The target is a DUF2789 domain-containing protein from Oceanospirillaceae: MLYYDTEMQQLFKQLGLNDDPDSIDDFIEQNKIYTHELHIADAPCWSKSQSDFLRESIYYDSKWSDSIDELDIILRN

The starting binder is a nanobody: QVQLVESGGALVQPGGSLRLSCAASGFTFSIVNTRWYRQAPGKEREWVAGMRGRSGRISYEDSVKGRFTISRDDARNTVYLQMNSLKPEDTAVYYCNVLGLYEYWGQGTQVTVSS

Folding the sequences together gives this model.
């Protein structure tokens, strides 16, 4: 069971996902990205609106960009 | 056209040092998140270090903390990985990776640590 900081929990809440540590752990285990060239926003686990949020947040370097980068790293580990 | 080109991989003795370079064309590193990954034979590709374009925040995988340093030279549009106190378990192909509007990977550079 991994510890997640407040910023990661806030990202999950923003995505409309359960943000408790156990739920974040479950999401990560269920949605690992094994295709190196796949952009995080194009992963199959996202709805259209979640995907758009992720891509736009990275593109505009929003306040979410740091947490999304961390999530991308975790999902590919 | 976007390109990432890694260089600097070599054969070194245990305890030695190397500096890897990742030169970019078609974008600037200051607007993307940059990472180094590595892949040893028969293993999964693993994250090693990262640098955030916006914040400049730097982070390292635990096994390389204190030995590896990521840095950026904006004038040359190049990211570096300084690797000190190299160990045989650091042997891998090292990849430069960026996350921005798109995700790009370099072709990799081989680092071999052996006596």
């Amino acid at each position: 069971m991994l510890y997640y900081d407040t910023e990661m929990q806030q990202l999950f809440k923003q995505l409309g996902l359960n943000d408790d540590p156990d739920s974040i752990d479950d999401f990560i285990e269920q949605n690992k990205i094994y295709t190196h060239e796949l952009h995080i926003a194009d992963a199959p686990c996202w709805s259209k609106s979640q995907s758009d949020f992720l891509r736009e947040s990275i593109y505009y370097d929003s306040k979410w960009s740091d947490s999304i980068d961390e999530l991308d790293i975790i999902l590919r580990n | 056209q976007v390109q990432l080109v890694e260089s600097g991989g070599a054969l070194v003795q245990p305890g030695g040092s190397l500096r890897l370079s990742c030169a970019a064309s078609g974008f600037t590193f200051s607007i993307v998140n940059t990472r180094w990954y590595r892949q040893a034979p028969g293993k999964e590709r693993e994250w090693v270090a990262g640098m955030r374009g916006r914040s400049g925040r730097i982070s390292y995988e635990d096994s390389v903390k204190g030995r590896f340093t990521i840095s950026r030279d904006d004038a040359r549009n190049t990211v570096y990985l300084q690797m000190n106190s190299l160990k045989p378990e650091d042997t891998a192909v090292y990849y430069c990776n960026v996350l921005g509007l798109y995700e790009y990977w370099g072709q990799g550079t081989q680092v071999t640590v052996s006596s």

The site is largely helical. An acidic stretch of the target carries D66, D69, E70 and D72, with I73 and R76 just beyond. Beside it lie target I58, Y59 and R55, and a loop containing H36 and H39. The nanobody starts with N33, R35 and R52 facing the acidic stretch, its CDR3 running past target H39, and framework residues R45, W47 and W105 resting against target H36 or I73. Residues are numbered sequentially along each chain, not by an antibody scheme.

Every structure and every effect on binding described here is predicted by computation, not measured. Each mutant is built from the baseline, the best design so far, and compared with it.

Y102W is expected to reduce affinity. Binder Y102, in CDR3, only grazes target H39, yet with tryptophan there the nanobody cannot be placed reliably on the target. So slight a contact does not explain the loss, though the larger ring may disturb the loop. The starting design remains the baseline.

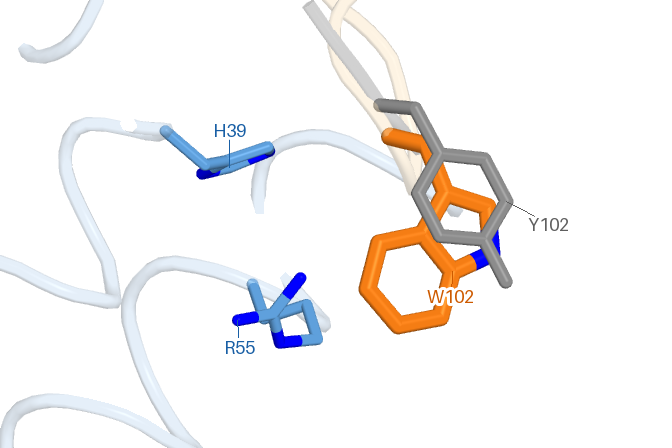
Y102W near target H39 and R55, with the old side chain in gray, the new one in orange and target residues in blue. Each close-up shows one of several predicted models, with close polar atoms joined by dashes; the text counts only contacts that most of the models share.

V32I/E103M is predicted to boost binding greatly. In CDR3, E103 forms a salt bridge with target R76 but also sits near the like charge of target D72. Methionine gives up both and lies against target H39 and R76, plausibly a better bargain beside an acidic surface. Position 32, in CDR1, has no steady contact before or after. Binder N33 moves its hydrogen bond from target D69 to S65, and binder L101 loses its backbone bond to target H39. The credit cannot be divided between the replacements, and both enter the baseline.

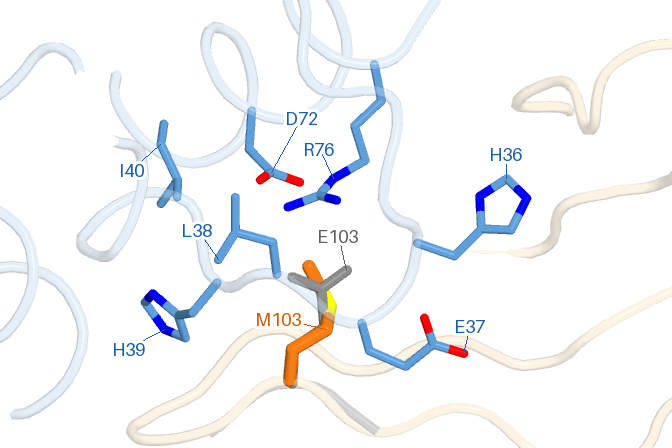
E103M among target H39, D72 and R76.

L99G/Y102A underperforms badly in silico. Binder L99 normally fits among target H39, I58 and D72, while Y102 brushes target H39 and R55. Trimming both CDR3 side chains leaves no dependable model of the complex. Lost nonpolar contact and a floppier loop could both contribute. The baseline stands.

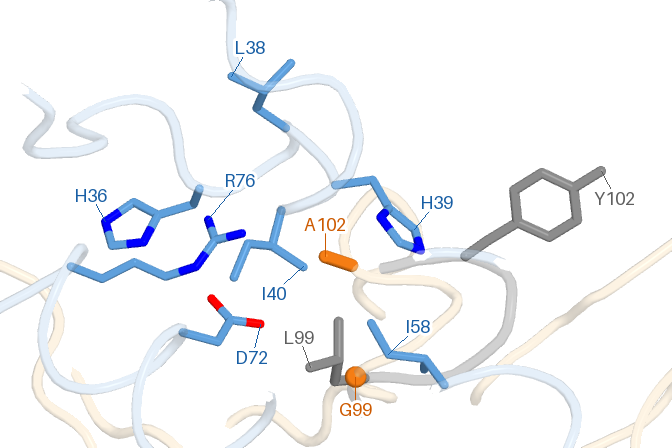
L99G/Y102A near target H39, I58 and D72.

R57H/L101Q leaves predicted affinity about unchanged. In CDR2, histidine drops the salt bridges that R57 makes with target E7 and D66. In CDR3, glutamine loses the leucine's contact with target R55 and Y59 but keeps the backbone hydrogen bond to R55. Binder M103 also slips off target H39. Neither original side chain seems essential, unless the effects offset each other. With no gain, the pair is not adopted.

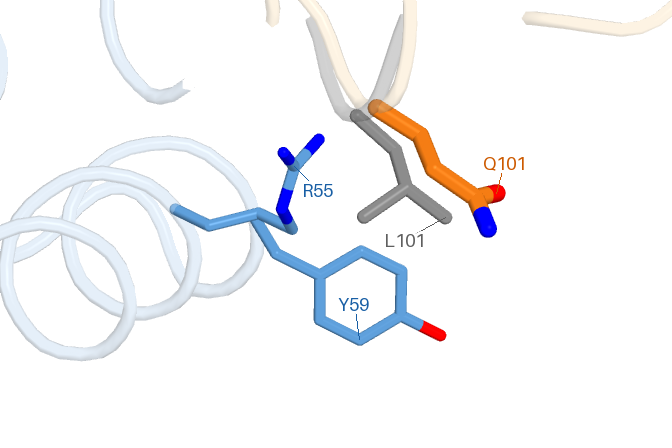
L101Q beside target R55 and Y59.

R35N/L101Q is expected to reduce affinity sharply. Binder R35 pairs with target D69 and D72 and leans on I73, although it also lies near the positive R76. Asparagine is shorter and neutral, and the mutant has no convincing bound arrangement. Since L101Q was tolerated alongside R57H, suspicion falls on the loss of the arginine. Neither replacement is kept.

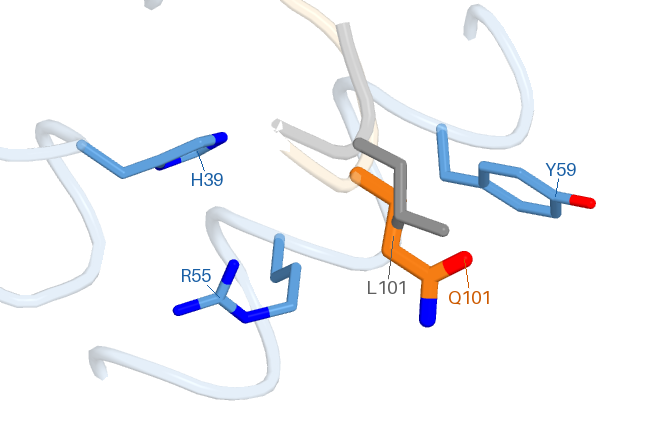
L101Q with target H39, R55 and Y59.

With R52E/S55P, binding is predicted to diminish greatly. Binder R52, in CDR2, lies along target D66 and D69 and forms salt bridges with them, whereas binder S55 hardly reaches D66. No trustworthy complex emerges. Glutamate would bring negative charge to an acidic patch, a likely cause, but proline could also distort the loop. The baseline is unchanged.

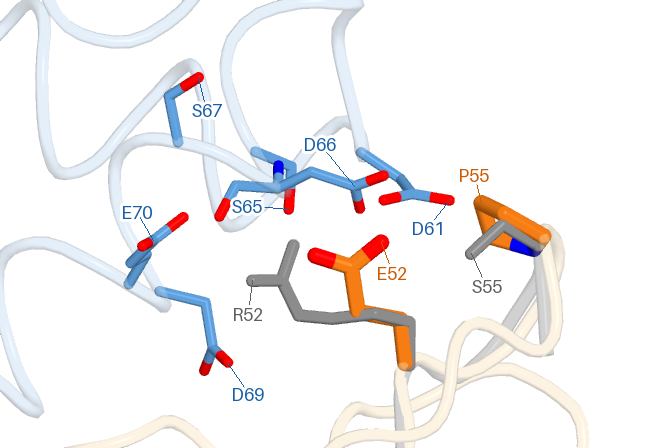
R52E/S55P laid onto the earlier design's pose, near target D66, D69 and E70.

Y102P underperforms by a wide margin in silico and is discarded. The tyrosine again has only glancing contact with target H39 and R55, but the position of the mutant on the target becomes uncertain. Proline restricts the backbone and removes the ring, so the cause may lie in the shape of CDR3.

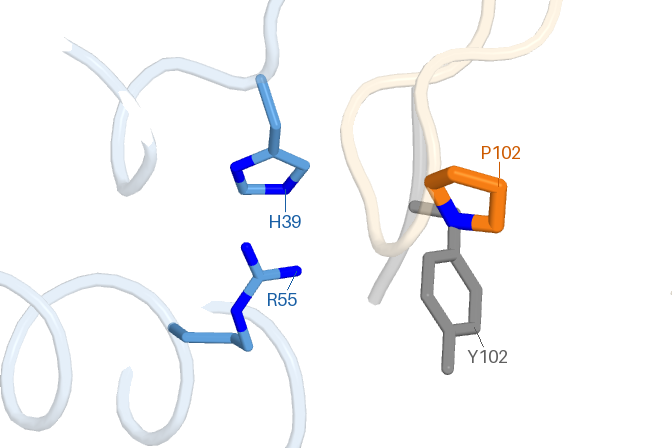
Y102P laid onto the earlier design's pose, near target H39 and R55.

N33I/T34V is expected to enhance affinity. At CDR1 position 33, isoleucine keeps the asparagine's contact with target D69 but cannot hydrogen-bond to S65. Position 34 has no steady contact either way, and binder R35 loses its contact with target I73. These changes do not explain a gain, which might come from how the more hydrophobic pair settles CDR1. Both replacements join the baseline.

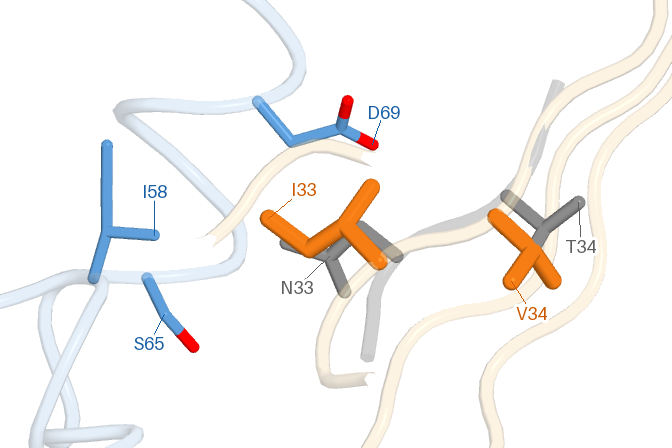
N33I/T34V near target I58, S65 and D69.

I33H outperforms that new baseline in silico. Where isoleucine only rests against target D69, histidine touches both D69 and S65 and hydrogen-bonds to the side chain and backbone of S65. Binder I32 gains contact with target I58, and binder R52 with target E70. A ring that both fills space and offers polar atoms seems well suited to this spot. This single replacement is carried forward.

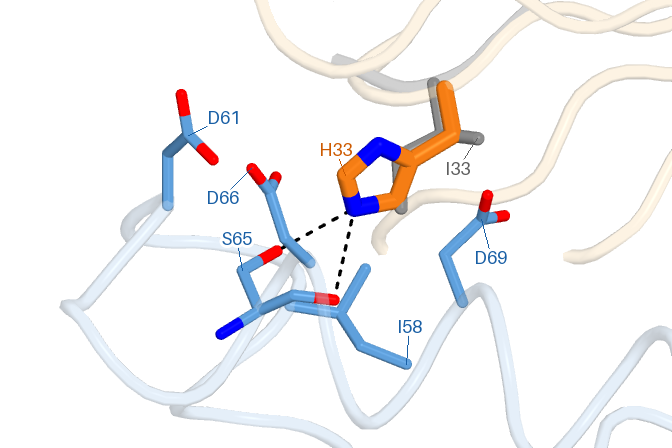
I33H beside target S65, D66 and D69.

Y102V is predicted to diminish binding. Valine still skims target H39 but no longer reaches R55. Over in CDR1, binder I32 loses contact with target I58 and D61, suggesting that position 102 influences how other parts of the nanobody sit. The baseline keeps its tyrosine.

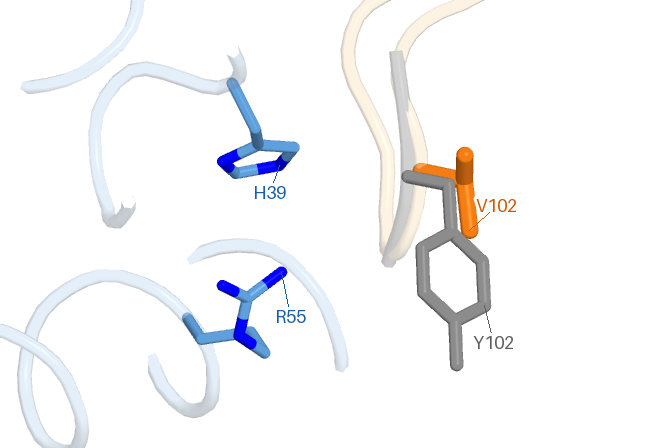
Y102V near target H39 and R55.

Y102W, now made in the current baseline, is expected to reduce affinity severely. The light contacts of tyrosine with target H39 and R55 give way to a complex that cannot be modelled with confidence. The intervening replacements have not made tryptophan acceptable, and aromatic character alone appears insufficient here. It is again set aside.

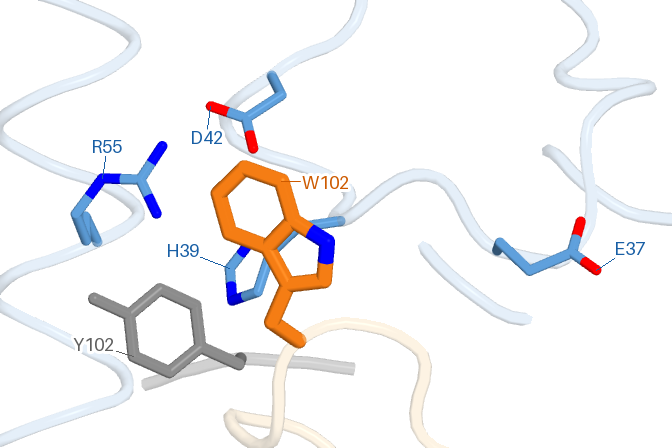
Y102W with target E37, H39, D42 and R55.

For H33D, the prediction is greatly diminished binding. Aspartate loses the histidine's hydrogen bonds to target S65 and puts a negative charge near target D61 and D69. Binder I32 also comes away from target I58 and D61. Binder R52 gains a salt bridge to target D66, which apparently cannot make up for the repulsion and the lost fit. H33 stays.

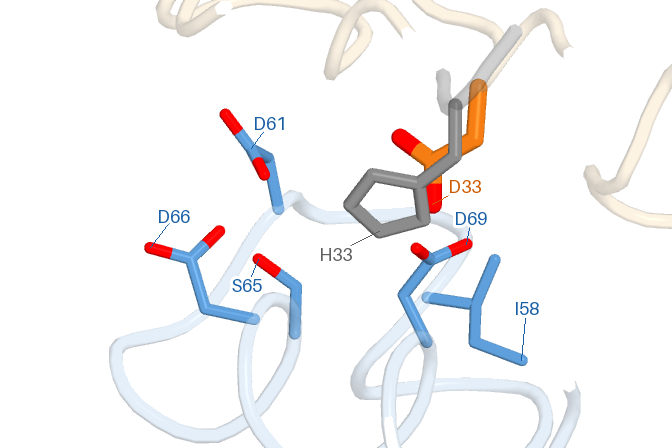
H33D among target D61, S65 and D69.

G53A/Y102I underperforms in silico. In CDR2, alanine only grazes target D61, as glycine does, while isoleucine at 102 keeps a faint contact with target H39 and none with R55. Binder L101 loses its backbone bond to target R55, and binder R52 exchanges its salt bridge with target E70 for a hydrogen bond to the D66 backbone. The result resembles Y102V, although G53A may share the blame. Neither is retained.

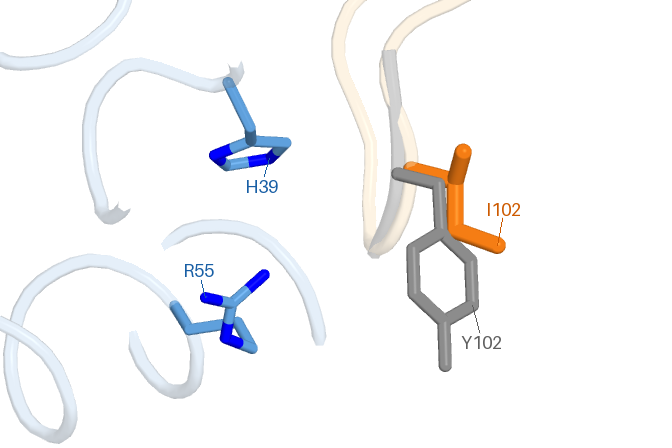
Y102I near target H39 and R55.

L99F/G100V is expected to reduce affinity substantially. Phenylalanine keeps the leucine's partners and extends to target I40, I68 and D69, while valine preserves the backbone hydrogen bond from position 100 to target H39. Binder R35 gains a bond to the target D69 backbone, and binder I32 loses target I58. Broader contact need not mean better fit: the ring may crowd the site, or valine may strain a backbone suited to glycine. The baseline holds.

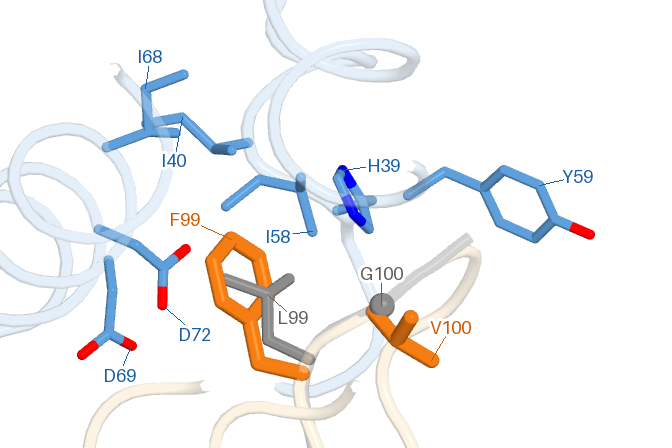
L99F/G100V among target H39, I40, I58, I68, D69 and D72.

R35I is predicted to diminish binding drastically. Isoleucine cannot form the arginine's salt bridges with target D69 and D72, and no reliable binding mode is found. Because this replacement comes alone, it shows directly that the model depends on R35. Pairing with the aspartates seems to be worth far more than any repulsion from target R76, and the arginine remains.

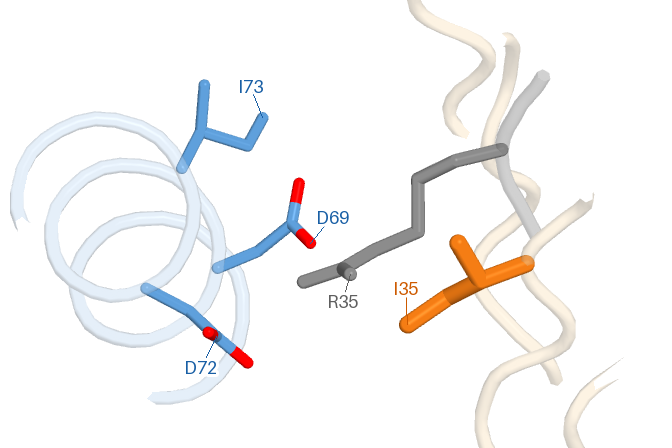
R35I facing target D69, D72 and I73.

In silico, I32V/H33S underperforms the baseline. Binder I32 lies against target I58, Y59 and D61, whereas valine keeps I58 and shifts toward S65 and D69. Serine hydrogen-bonds to target D69 in place of the histidine's bonds to S65. In CDR3, L99 trades target I58 for D69, and L101 lets go of target R55. The smaller CDR1 side chains may allow the interface to slide, and they are not adopted.

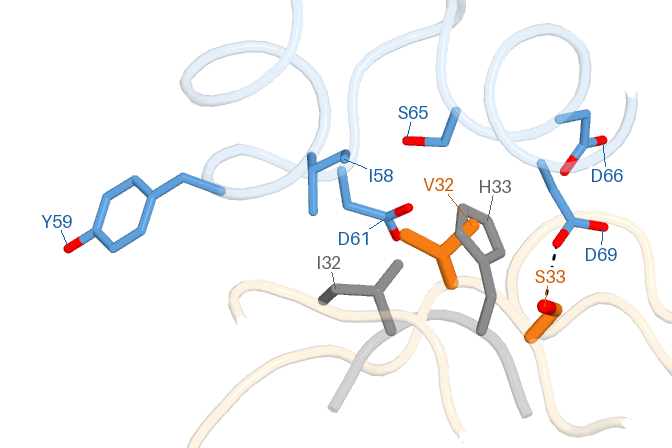
I32V/H33S near target I58, Y59, D61, S65 and D69.

H33R/L99T is expected to reduce affinity markedly. Arginine retains a hydrogen bond to the target S65 backbone, touches I58 and forms a salt bridge with D69, but loses the bond to the S65 side chain. Threonine at 99 keeps only target H39, giving up I58 and D72. The added charge pairing does not rescue the mutant, and either replacement could be responsible. The baseline is retained.

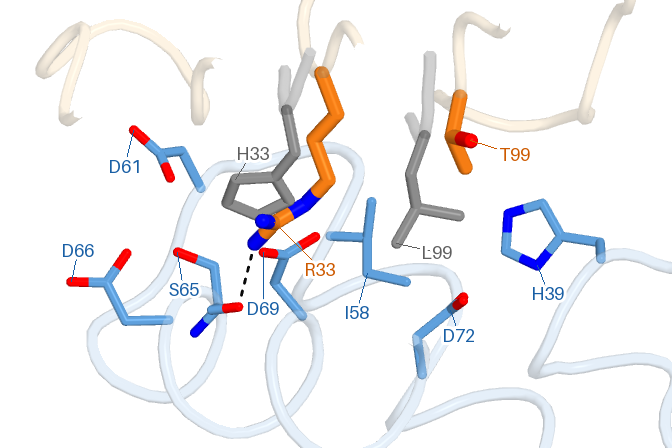
H33R/L99T among target H39, I58, S65, D69 and D72.

R35Y/R52E underperforms heavily in silico. In the baseline, binder R35 pairs with target D69 and D72, and binder R52 with target D69 and E70. The mutant removes both positive charges, adds a negative one and yields no credible placement. This fits a need for charge complementarity, without separating the two positions. Both arginines stay.

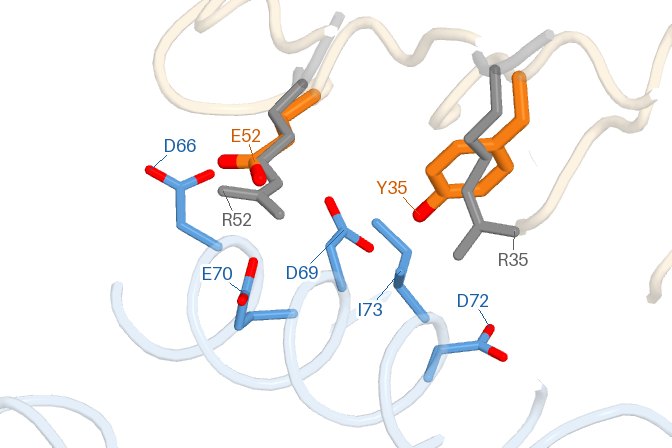
R35Y/R52E facing target D66, D69, E70 and D72.

R54S/L99P is predicted to diminish binding strongly. In CDR2, position 54 goes from scarcely meeting target D61 to hydrogen-bonding with it through both backbone and side chain. Proline at 99, however, only skims target I58, D69 and D72, and binder I32 loses target I58 and D61. Losing the leucine's fit probably outweighs the new bonds, though the replacements are not tested apart. Neither is carried forward.

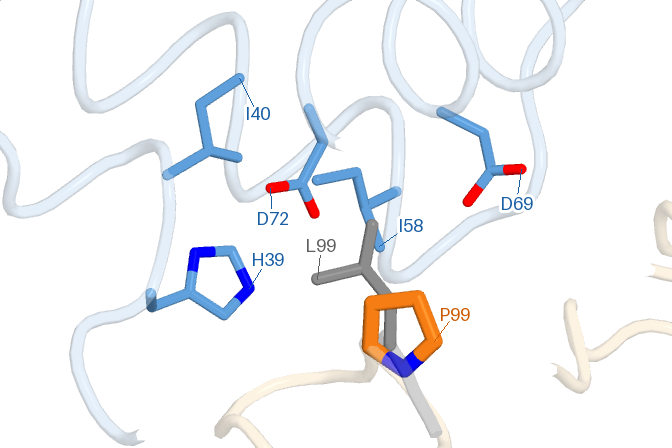
L99P near target H39, I58, D69 and D72.

The best design overall carries V32I/N33H/T34V/E103M. It far outperforms the starting nanobody in silico, and its interface is modelled with confidence.

Its sequence is: QVQLVESGGALVQPGGSLRLSCAASGFTFSIIHVRWYRQAPGKEREWVAGMRGRSGRISYEDSVKGRFTISRDDARNTVYLQMNSLKPEDTAVYYCNVLGLYMYWGQGTQVTVSS

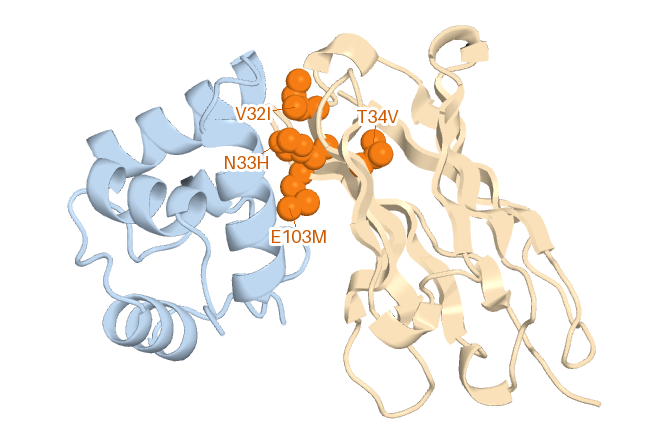
The whole final complex, with the target in pale blue, the binder in pale orange and the side chains that differ from the start as orange spheres.

The predictions favor a binder that meets the target's acidic stretch with well-placed positive charge: R35 against target D69 and D72, and R52 against target D69 and E70. At binder position 33 they favor histidine, which fits against target S65 and D69 and hydrogen-bonds to S65. Next to it, I32 covers target I58, Y59 and D61. In CDR3 they favor a medium-sized nonpolar L99 among target H39, I58 and D72, backbone hydrogen bonds from G100 and L101 to target H39 and R55, and an uncharged M103 against target H39 and R76. The evidence for I32, V34, L99, G100, M103 and R52 comes only from paired replacements, and the side chains at 57 and 101 appear more forgiving.

The predictions argue against negative charge near the target's acidic residues, against removing R35, and against making position 99 smaller or bulkier. They also favor leaving Y102 alone, since every mutant that replaces it underperforms in silico even though it hardly meets the target.